Side-chain substitutions in a minibinder for a bacterial sulfur carrier protein

The target is the sulfur carrier subunit of bacterial molybdopterin synthase, a small protein that delivers sulfur during molybdenum cofactor biosynthesis. The site is a patch of aromatic and aliphatic side chains, supplied by strands and neighboring loops and bordered by basic residues.

Target sequence: MKIKVKGYFTLRKAMDNKAVLEIEMKNASLGDVLKDLSNRFGEGFSDLIFDPKTKEVKNHILILVNGRHYIFLPKRLATELKEGDEVALFPQIAGG

Starting sequence of the 64-residue minibinder: NNPNLSPEERDFQAYVQEAIRIHKALIAQLRRELRKASGRRFKREIRRTLRTAISILRSAQRMQ

Structure prediction before any mutation:
Amino acid sequence: MKIKVKGYFTLRKAMDNKAVLEIEMKNASLGDVLKDLSNRFGEGFSDLIFDPKTKEVKNHILILVNGRHYIFLPKRLATELKEGDEVALFPQIAGG
Amino acid sequence: NNPNLSPEERDFQAYVQEAIRIHKALIAQLRRELRKASGRRFKREIRRTLRTAISILRSAQRMQ
């Protein structure tokens, strides 16, 4: 199963500035994809997504699957992804 | 496409425009979902998400 991942802003930098990353996974939830990305890119990535104390996704992070925010998916982070699904990750933007 | 921009600057501007487009669509979706939603907790969650999306949109617009 091929999943497309796009990290924006600081997350793109944390993902080695790749415009689009394709990952191959056999059976994966959205959460499994985030874990795989954390293993690939290390703390520079995972610290942008996950709260270090609670280990949960930070409140100010937007995670979209095919344009839908994960809070509308059947099992949220546990929702199983399908072939060709696109995951978009937006970090908290500082300042302003 | 601004011809005075370097290739890297053009890539960044196209990427900023894509982020803007995505967030405008997301904000519209969140507003529709808020109108349909039941329950105070879920509505509060949608409103928080909407505020975040608007904040990111405004930040991206300042990067133009």
């Amino acid at each position: 199963m091929k999943i497309k991942v796009k990290g924006y802003f600081t997350l793109r930098k944390a993902m080695d500035n790749k415009a689009v990353l394709e990952i191959e996974m056999k059976n994966a939830s959205l959460g499994d994809v985030l874990k795989d990305l954390s293993n690939r890119f290390g703390e520079g990535f995972s610290d942008l997504i996950f709260d270090p104390k609670t280990k949960e996704v930070k409140n100010h992070i937007l995670i979209l699957v095919n344009g839908r925010h994960y809070i509308f998916l059947p099992k949220r982070l546990a929702t199983e992804l399908k072939e060709g699904d696109e995951v978009a990750l937006f970090p908290q933007i500082a300042g302003g | 496409n601004n011809p005075n921009l370097s290739p890297e600057e053009r890539d960044f501007q196209a990427y900023v425009q894509e982020a803007i487009r995505i967030h405008k669509a997301l904000i519209a979706q969140l507003r529709r979902e808020l109108r349909k939603a039941s329950g105070r907790r879920f509505k509060r969650e949608i409103r928080r998400t909407l505020r975040t999306a608007i904040s990111i949109l405004r930040s991206a617009q300042r990067m133009q």

All structures here are computed models of the complex, and all binding outcomes are predicted from them rather than measured.

The binder meets the site with two helices. Helix 1 runs from target Tyr8 and Phe9, across Phe90 and Leu64, to Arg68 and Phe72. Helix 2 returns from target Phe72 and Ile71, past Leu62, to Ile93 and Phe9. Every mutation is in the binder, and each mutant is built from and compared with the parent sequence, meaning the best design so far.

1. By prediction, Glu33Met is a large loss for binding. Glu33, in helix 1, forms a salt bridge with target Arg68 and rests against target Phe72. Methionine keeps the aromatic contact, and binder Thr49 also reaches that ring, but the charge pairing is gone. The likely lesson is that nonpolar contact does not replace a negative charge at this basic edge of the site. The parent sequence is unchanged.

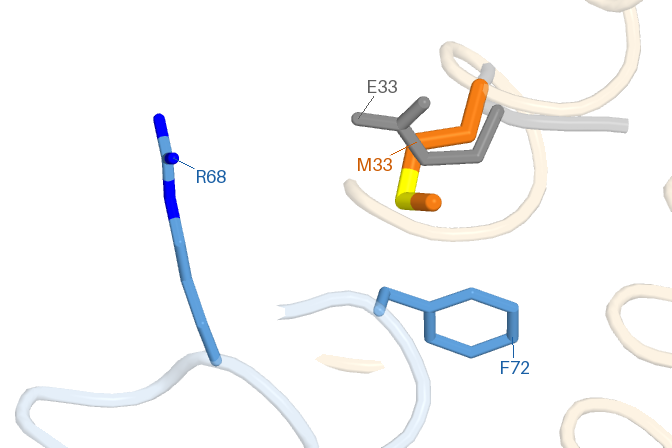
Glu33Met beside target Arg68 and Phe72, with the old side chain in gray, the new one in orange and target residues in blue. Throughout, dashed lines are the polar contacts of just the one model drawn; the text counts only contacts that most of the models share.

2. With Tyr15Phe and Met63Ile, the modeled interaction is essentially undisturbed. In helix 1, Tyr15 lies against target Tyr8, Phe9 and Arg12 and hydrogen bonds to the Phe9 backbone. Phenylalanine, lacking the hydroxyl, retains only the Tyr8 and Arg12 contacts. In helix 2, isoleucine gives up the contact between Met63 and target Phe9. These links to Phe9 appear dispensable here, but the mutant offers no advantage and is set aside.

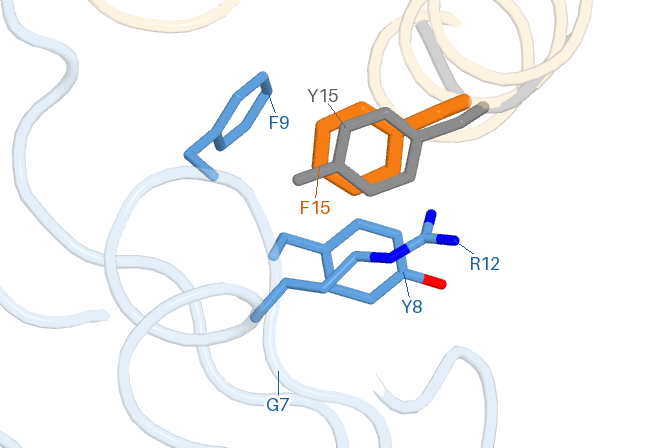
Tyr15Phe with target Gly7, Tyr8, Phe9 and Arg12.

3. The Tyr15Phe and Gln29Val mutant is one to drop, as it is predicted to bind worse. Phe15 again loses its hold on target Phe9, while the short valine, farther along helix 1, gives up the contact that Gln29 makes with target Arg68. Since Tyr15Phe is tolerated in the previous mutant, suspicion falls on Gln29Val, although neither mutation is tested alone.

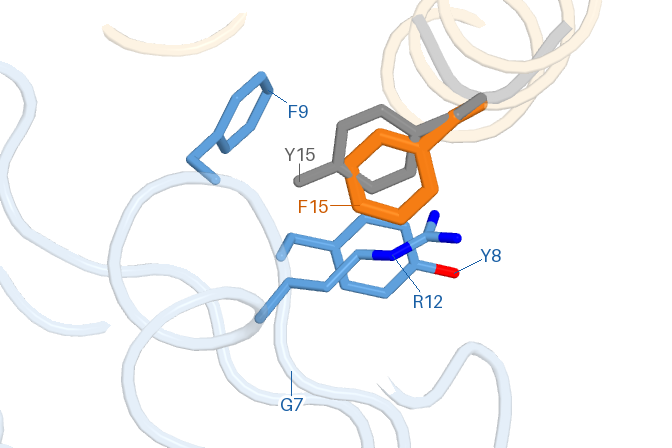
Tyr15Phe near target Tyr8, Phe9 and Arg12.

4. The sequence containing Tyr15Arg is predicted to bind the target far more tightly. Arginine gives up the tyrosine's packing against target Tyr8 and Phe9, along with the backbone hydrogen bond. It stays against target Arg12, bringing two positive charges close together. Such changes would ordinarily be unfavorable, so the contacts at this position do not explain the gain. This mutant becomes the parent sequence.

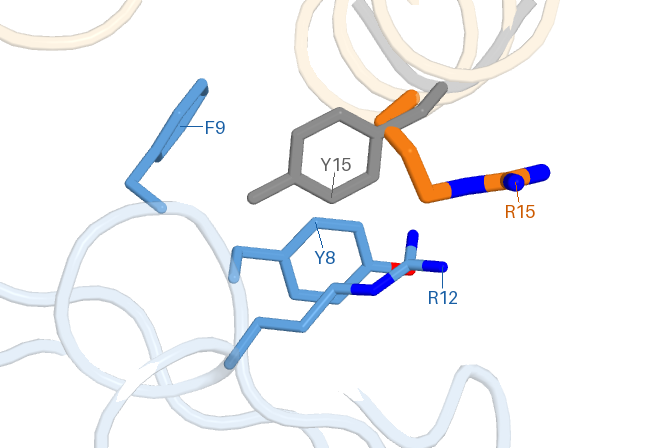
Tyr15Arg with target Tyr8, Phe9 and Arg12.

5. The modeled interaction of the Glu33Val mutant loses much of the strength of the parent sequence. Valine is short, uncharged and less favorable in a helix than glutamate, and it cannot form the salt bridge to target Arg68. The binder cannot be placed reliably on the target, so the fate of the contact with target Phe72 is unknown. The result is consistent with a preference for an acid here, and Glu33 stays.

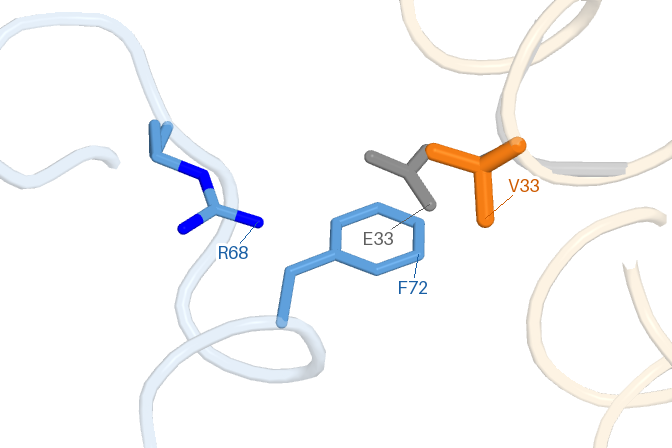
Glu33Val laid onto the pose of the parent sequence, with target Arg68 and Phe72.

6. Leu26Arg amounts to a large loss for predicted binding. Leu26, in helix 1, meets target Leu64 in the nonpolar middle of the site. The mutant yields no trustworthy arrangement of the complex, so its contacts cannot be read. A reasonable inference is that a long, charged side chain is costly to bury where leucine fits. Leu26 is retained.

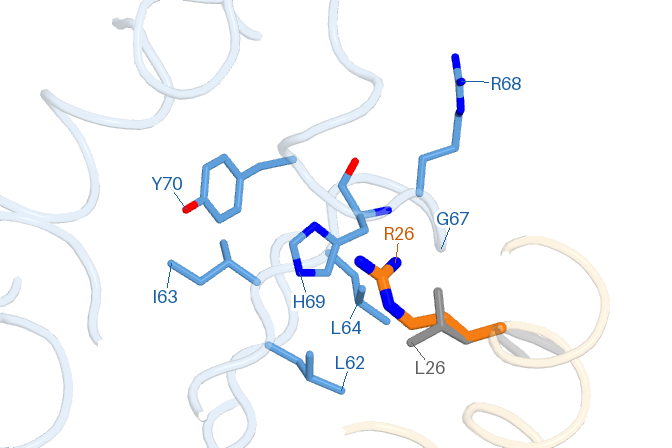
Leu26Arg superimposed on the pose of the parent sequence, with target residues including Leu62, Leu64, Arg68 and His69.

7. Owing to Gln29Leu and Met63Leu, the computed interaction is severely undermined. In the current parent sequence, Gln29 only grazes target Gly67, Arg68 and His69, and leucine brushes just the first two. Met63 touches target Phe9 and Ile93, whereas Leu63 keeps only Phe9. Binder Ala19 gains a contact with target Tyr8. These small shifts do not account for so large a decline, and the blame cannot be assigned to either mutation. Both are discarded.

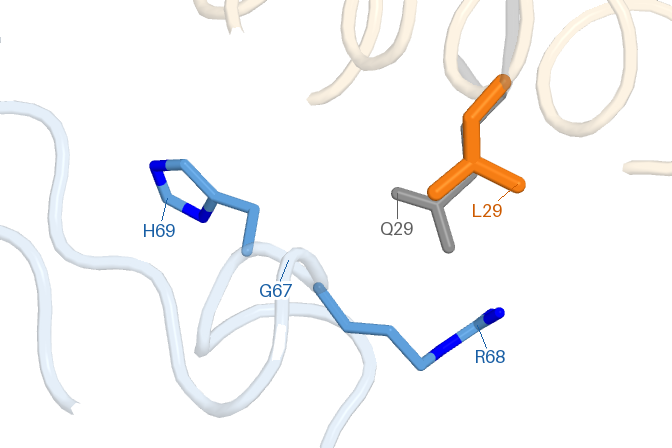
Gln29Leu with target Gly67, Arg68 and His69.

8. The Asp11Glu and Glu45Leu mutant is rejected, with weaker binding expected. At position 11 in helix 1, either acid forms a salt bridge with target Arg12. At position 45 in helix 2, leucine preserves the packing against target Ile71 but loses the salt bridge to target Arg76. That loss is the most visible change, but a double mutant cannot establish it as the cause.

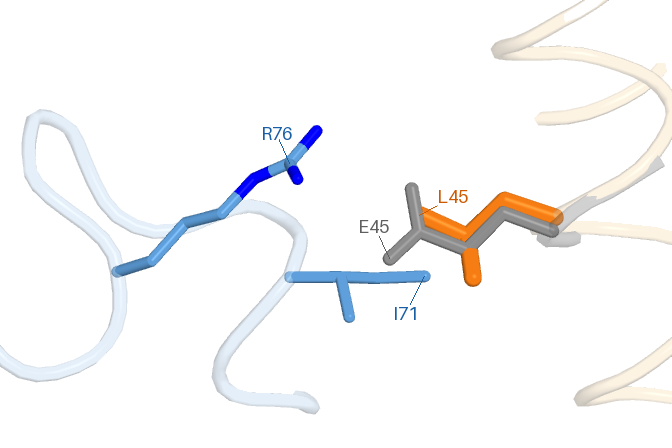
Glu45Leu with target Ile71 and Arg76.

9. The sequence containing Glu33Met and Arg62His is predicted to bind much more loosely. Arg62, in helix 2, has no stable contact with the target to lose, while Glu33 engages target Arg68 and Phe72. The mutant's position on the target is too uncertain to reveal new contacts. Because Glu33Met alone is damaging in mutant 1, removal of the acid is the probable cause. Neither mutation is kept.

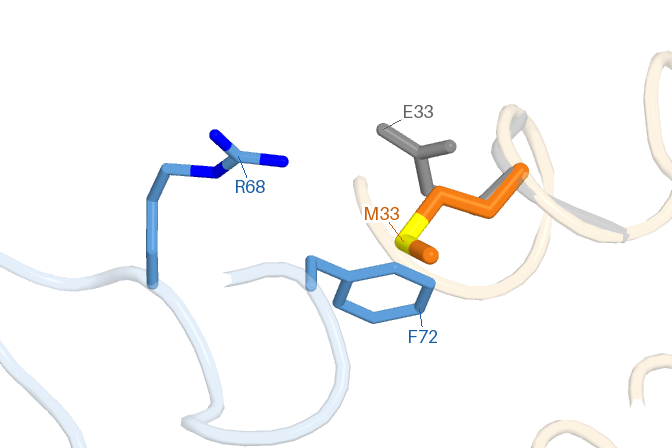
Glu33Met laid onto the pose of the parent sequence, beside target Arg68 and Phe72.

10. The interaction made by the Thr52Ile mutant keeps roughly the predicted strength of the parent sequence. Both residues are branched at the beta carbon, and both reach from helix 2 to target His60 and Leu62. The more hydrophobic isoleucine finds no new partner, which may be why it adds nothing. Thr52 remains.

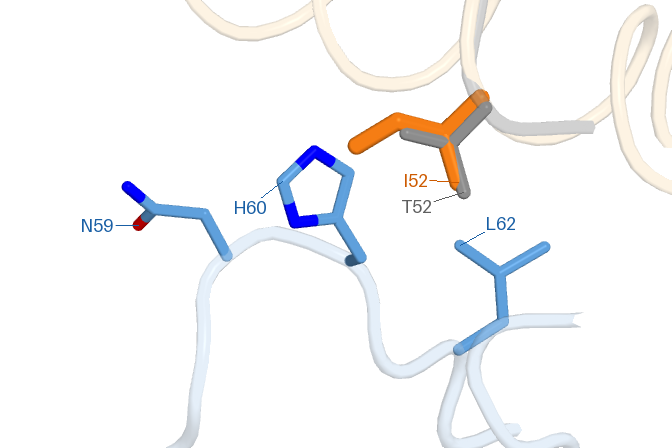
Thr52Ile with target Asn59, His60 and Leu62.

11. In the model, Arg48Gln is of little consequence for binding. Arg48, in helix 2, leans on Asn59 in a target loop, which the shorter glutamine scarcely reaches. Neither that contact nor the positive charge seems to contribute much, and the parent sequence stands.

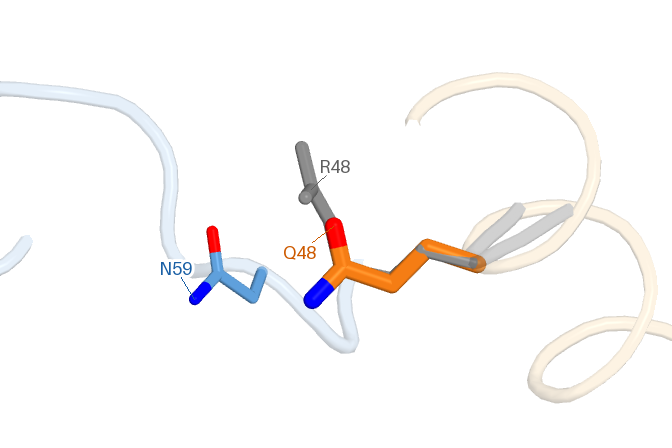
Arg48Gln beside target Asn59.

12. Through His23Met, the predicted interaction is reinforced. His23, in helix 1, contacts target Phe90, whereas methionine spans both Phe90 and Leu62 on the target's strands. In addition, binder Ile22 now meets target Tyr8, and binder Ile56 meets target Phe90. A flexible, nonpolar side chain probably fills this hydrophobic patch better than a polar imidazole ring does. Met23 joins Arg15 in the parent sequence.

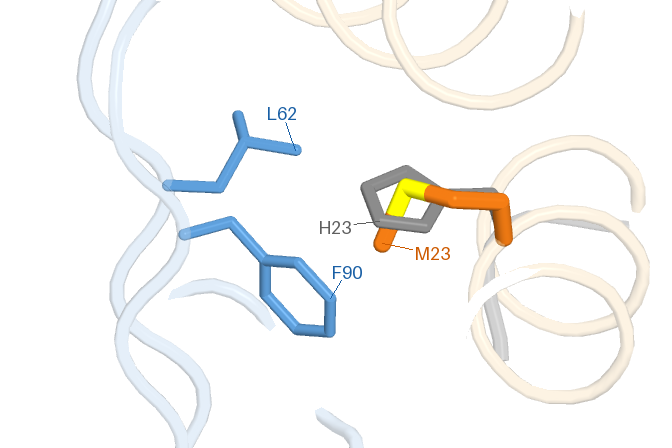
His23Met with target Leu62 and Phe90.

13. The Glu18Met mutant shows neither gain nor loss in computed binding. Glu18, in helix 1, forms a salt bridge with target Lys6, and it both touches and hydrogen bonds to target Tyr8. Methionine keeps only the packing against Tyr8. The polar bonds may be worth little more than the cost of stripping water from the carboxylate. The parent sequence keeps Glu18.

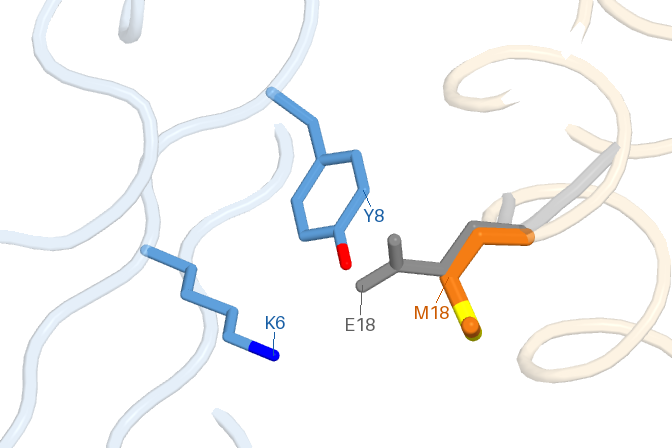
Glu18Met with target Lys6 and Tyr8.

14. The sequence containing Glu33Asp and Glu45Arg is expected to bind about as tightly as before. Aspartate no longer reaches target Phe72 but preserves the salt bridge to target Arg68. Arg45 still touches target Ile71 and, like binder Thr49, gains contact with Phe72, although the salt bridge to target Arg76 gives way to neighboring like charges. This suggests that charge matters more than length at position 33 and that the Arg76 bridge is not essential, though the two mutations could offset each other. Neither is carried forward.

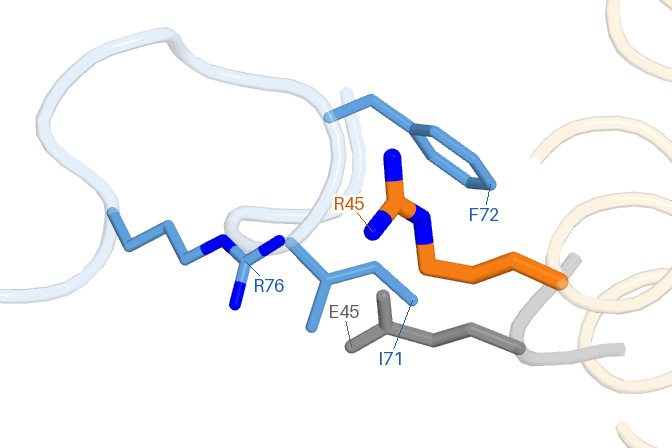
Glu45Arg with target Ile71, Phe72 and Arg76.

15. The interaction made by the Phe42Asn and Thr49Gln mutant roughly matches the parent sequence in modeled strength. Both positions lie in helix 2. Asparagine abandons the aromatic contact with target Phe72, while glutamine adds a hydrogen bond to the existing packing against target His69. Binder Leu26 also comes to touch His69, and binder Gln29 bonds to its backbone. These gains may balance the lost ring contact, or both changes may be minor. The parent sequence is unchanged.

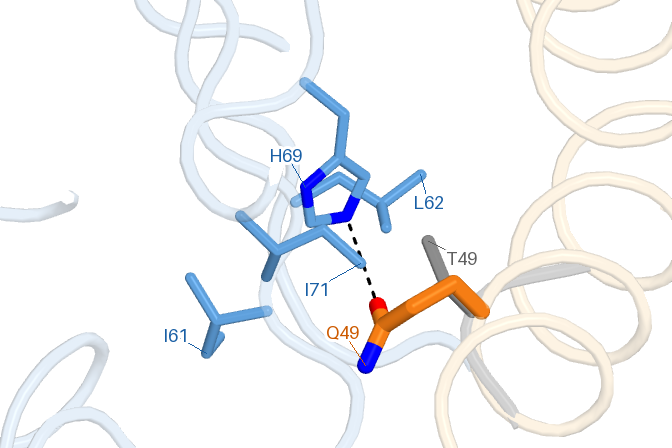
Thr49Gln with target Ile61, Leu62, His69 and Ile71.

16. As computed, Glu18Tyr is a large loss for binding. Tyrosine lies against target Tyr8 but forfeits the hydrogen bond to it and the salt bridge to target Lys6. Elsewhere, binder Thr49 gains a contact with target Ile71. Methionine gives up the same polar bonds without penalty in mutant 13, so a poor fit of the bulky, rigid ring is the more plausible explanation. The mutation is discarded.

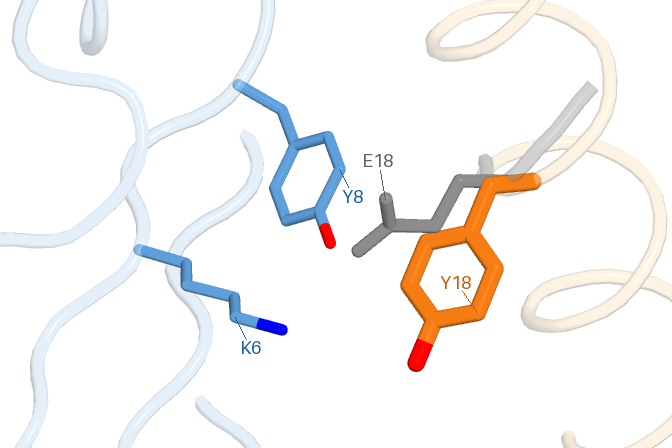
Glu18Tyr with target Lys6 and Tyr8.

17. After Gln29Arg, the predicted interaction is about as strong as before. The glutamine's packing against target Arg68 is replaced by a close approach of positive charges. Binder Glu33 loses its salt bridge to Arg68, and binder Glu45 its contact with target Ile71. The contacts leave the neutral outcome unexplained, and they caution that the value of an acid at position 33 may not rest on one salt bridge. Gln29 stays.

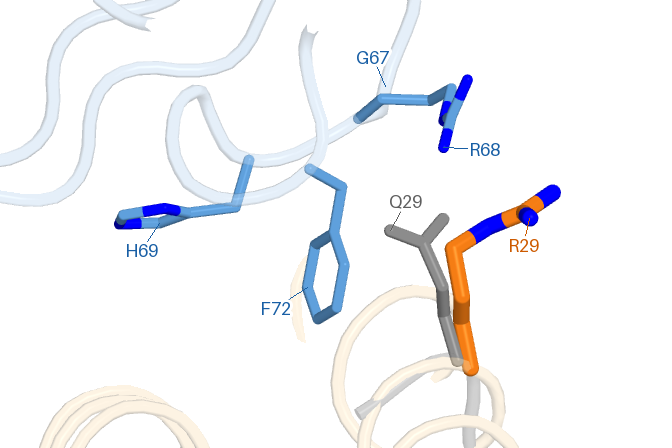
Gln29Arg with target Gly67, Arg68, His69 and Phe72.

18. The Ala53Leu mutant is dropped, since it is predicted to bind far worse. Ala53, in helix 2, makes only glancing contact with target Leu62. Leucine presses against that residue, but binder Ile56 loses its contact with target Phe90. The larger side chain probably acts as a wedge, disturbing close packing that alanine allows.

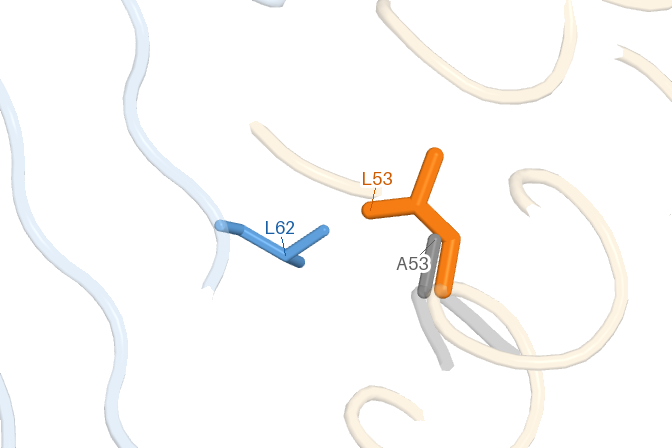
Ala53Leu beside target Leu62.

19. The sequence containing Arg15Met and Ile56Leu is predicted to bind more tightly. Methionine removes the positive charge beside target Arg12, keeps that contact and also reaches target Tyr8 and Phe9. In helix 2, Leu56 retains target Phe90 and Ile93 but releases target Leu62, which binder Leu26 now touches. Binder Gln29 gains a hydrogen bond to the backbone of target His69, while binder Asp11 loses its salt bridge to Arg12. Reduced repulsion and better nonpolar packing may both help, but neither mutation can be credited alone. Both are carried forward.

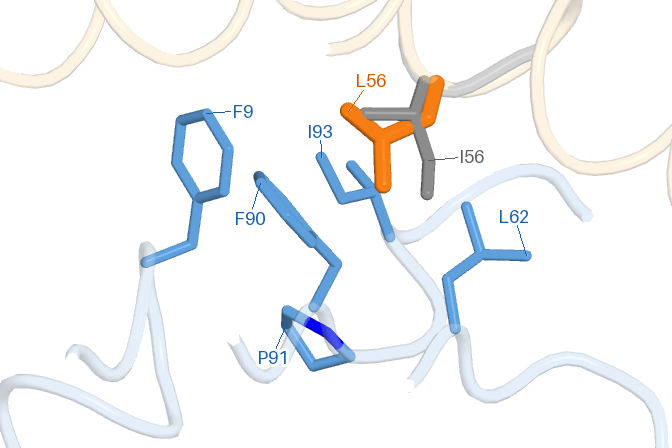
Ile56Leu with target Phe9, Leu62, Phe90, Pro91 and Ile93.

Mutant 19 is the best design overall. It differs from the start by Tyr15Met, His23Met and Ile56Leu, its predicted binding is far better, and its interface is modeled with confidence.

Final sequence: NNPNLSPEERDFQAMVQEAIRIMKALIAQLRRELRKASGRRFKREIRRTLRTAISLLRSAQRMQ

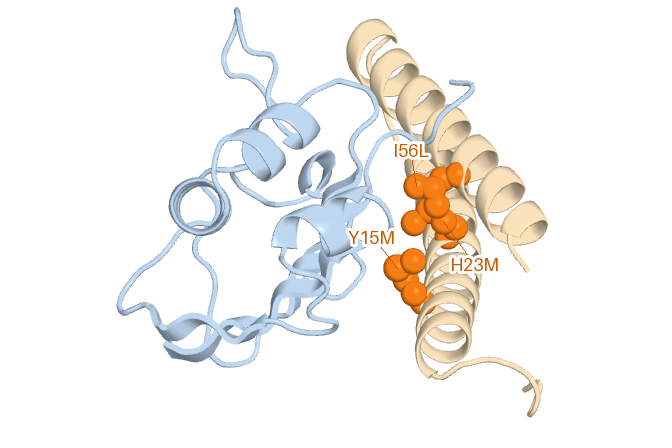
The final complex, with the target in pale blue, the binder in pale orange and side chains that differ from the start as orange spheres.

For this target, the predictions favor a closely fitted nonpolar center. Binder Ile22, Met23, Leu26 and Leu56 together cover target Tyr8, Leu62, Leu64, Phe90 and Ile93, with a small alanine at binder position 53 apparently leaving room for them to settle. At one end, the favored designs have a long, flexible side chain at position 15 in place of an aromatic ring, the best combination being Met15 with Leu56. At the other, they have an acid at position 33 near target Arg68, and a long polar residue such as glutamine at position 29.

Binder positions 48 and 52 tolerate the substitutions examined, as do 42 and 49 when changed together. The predictions argue against a charge at position 26, added bulk at 53, an aromatic ring at 18 and a nonpolar residue at 33. They also disfavor aliphatic replacements at 29 and 45, though that evidence comes only from double mutants.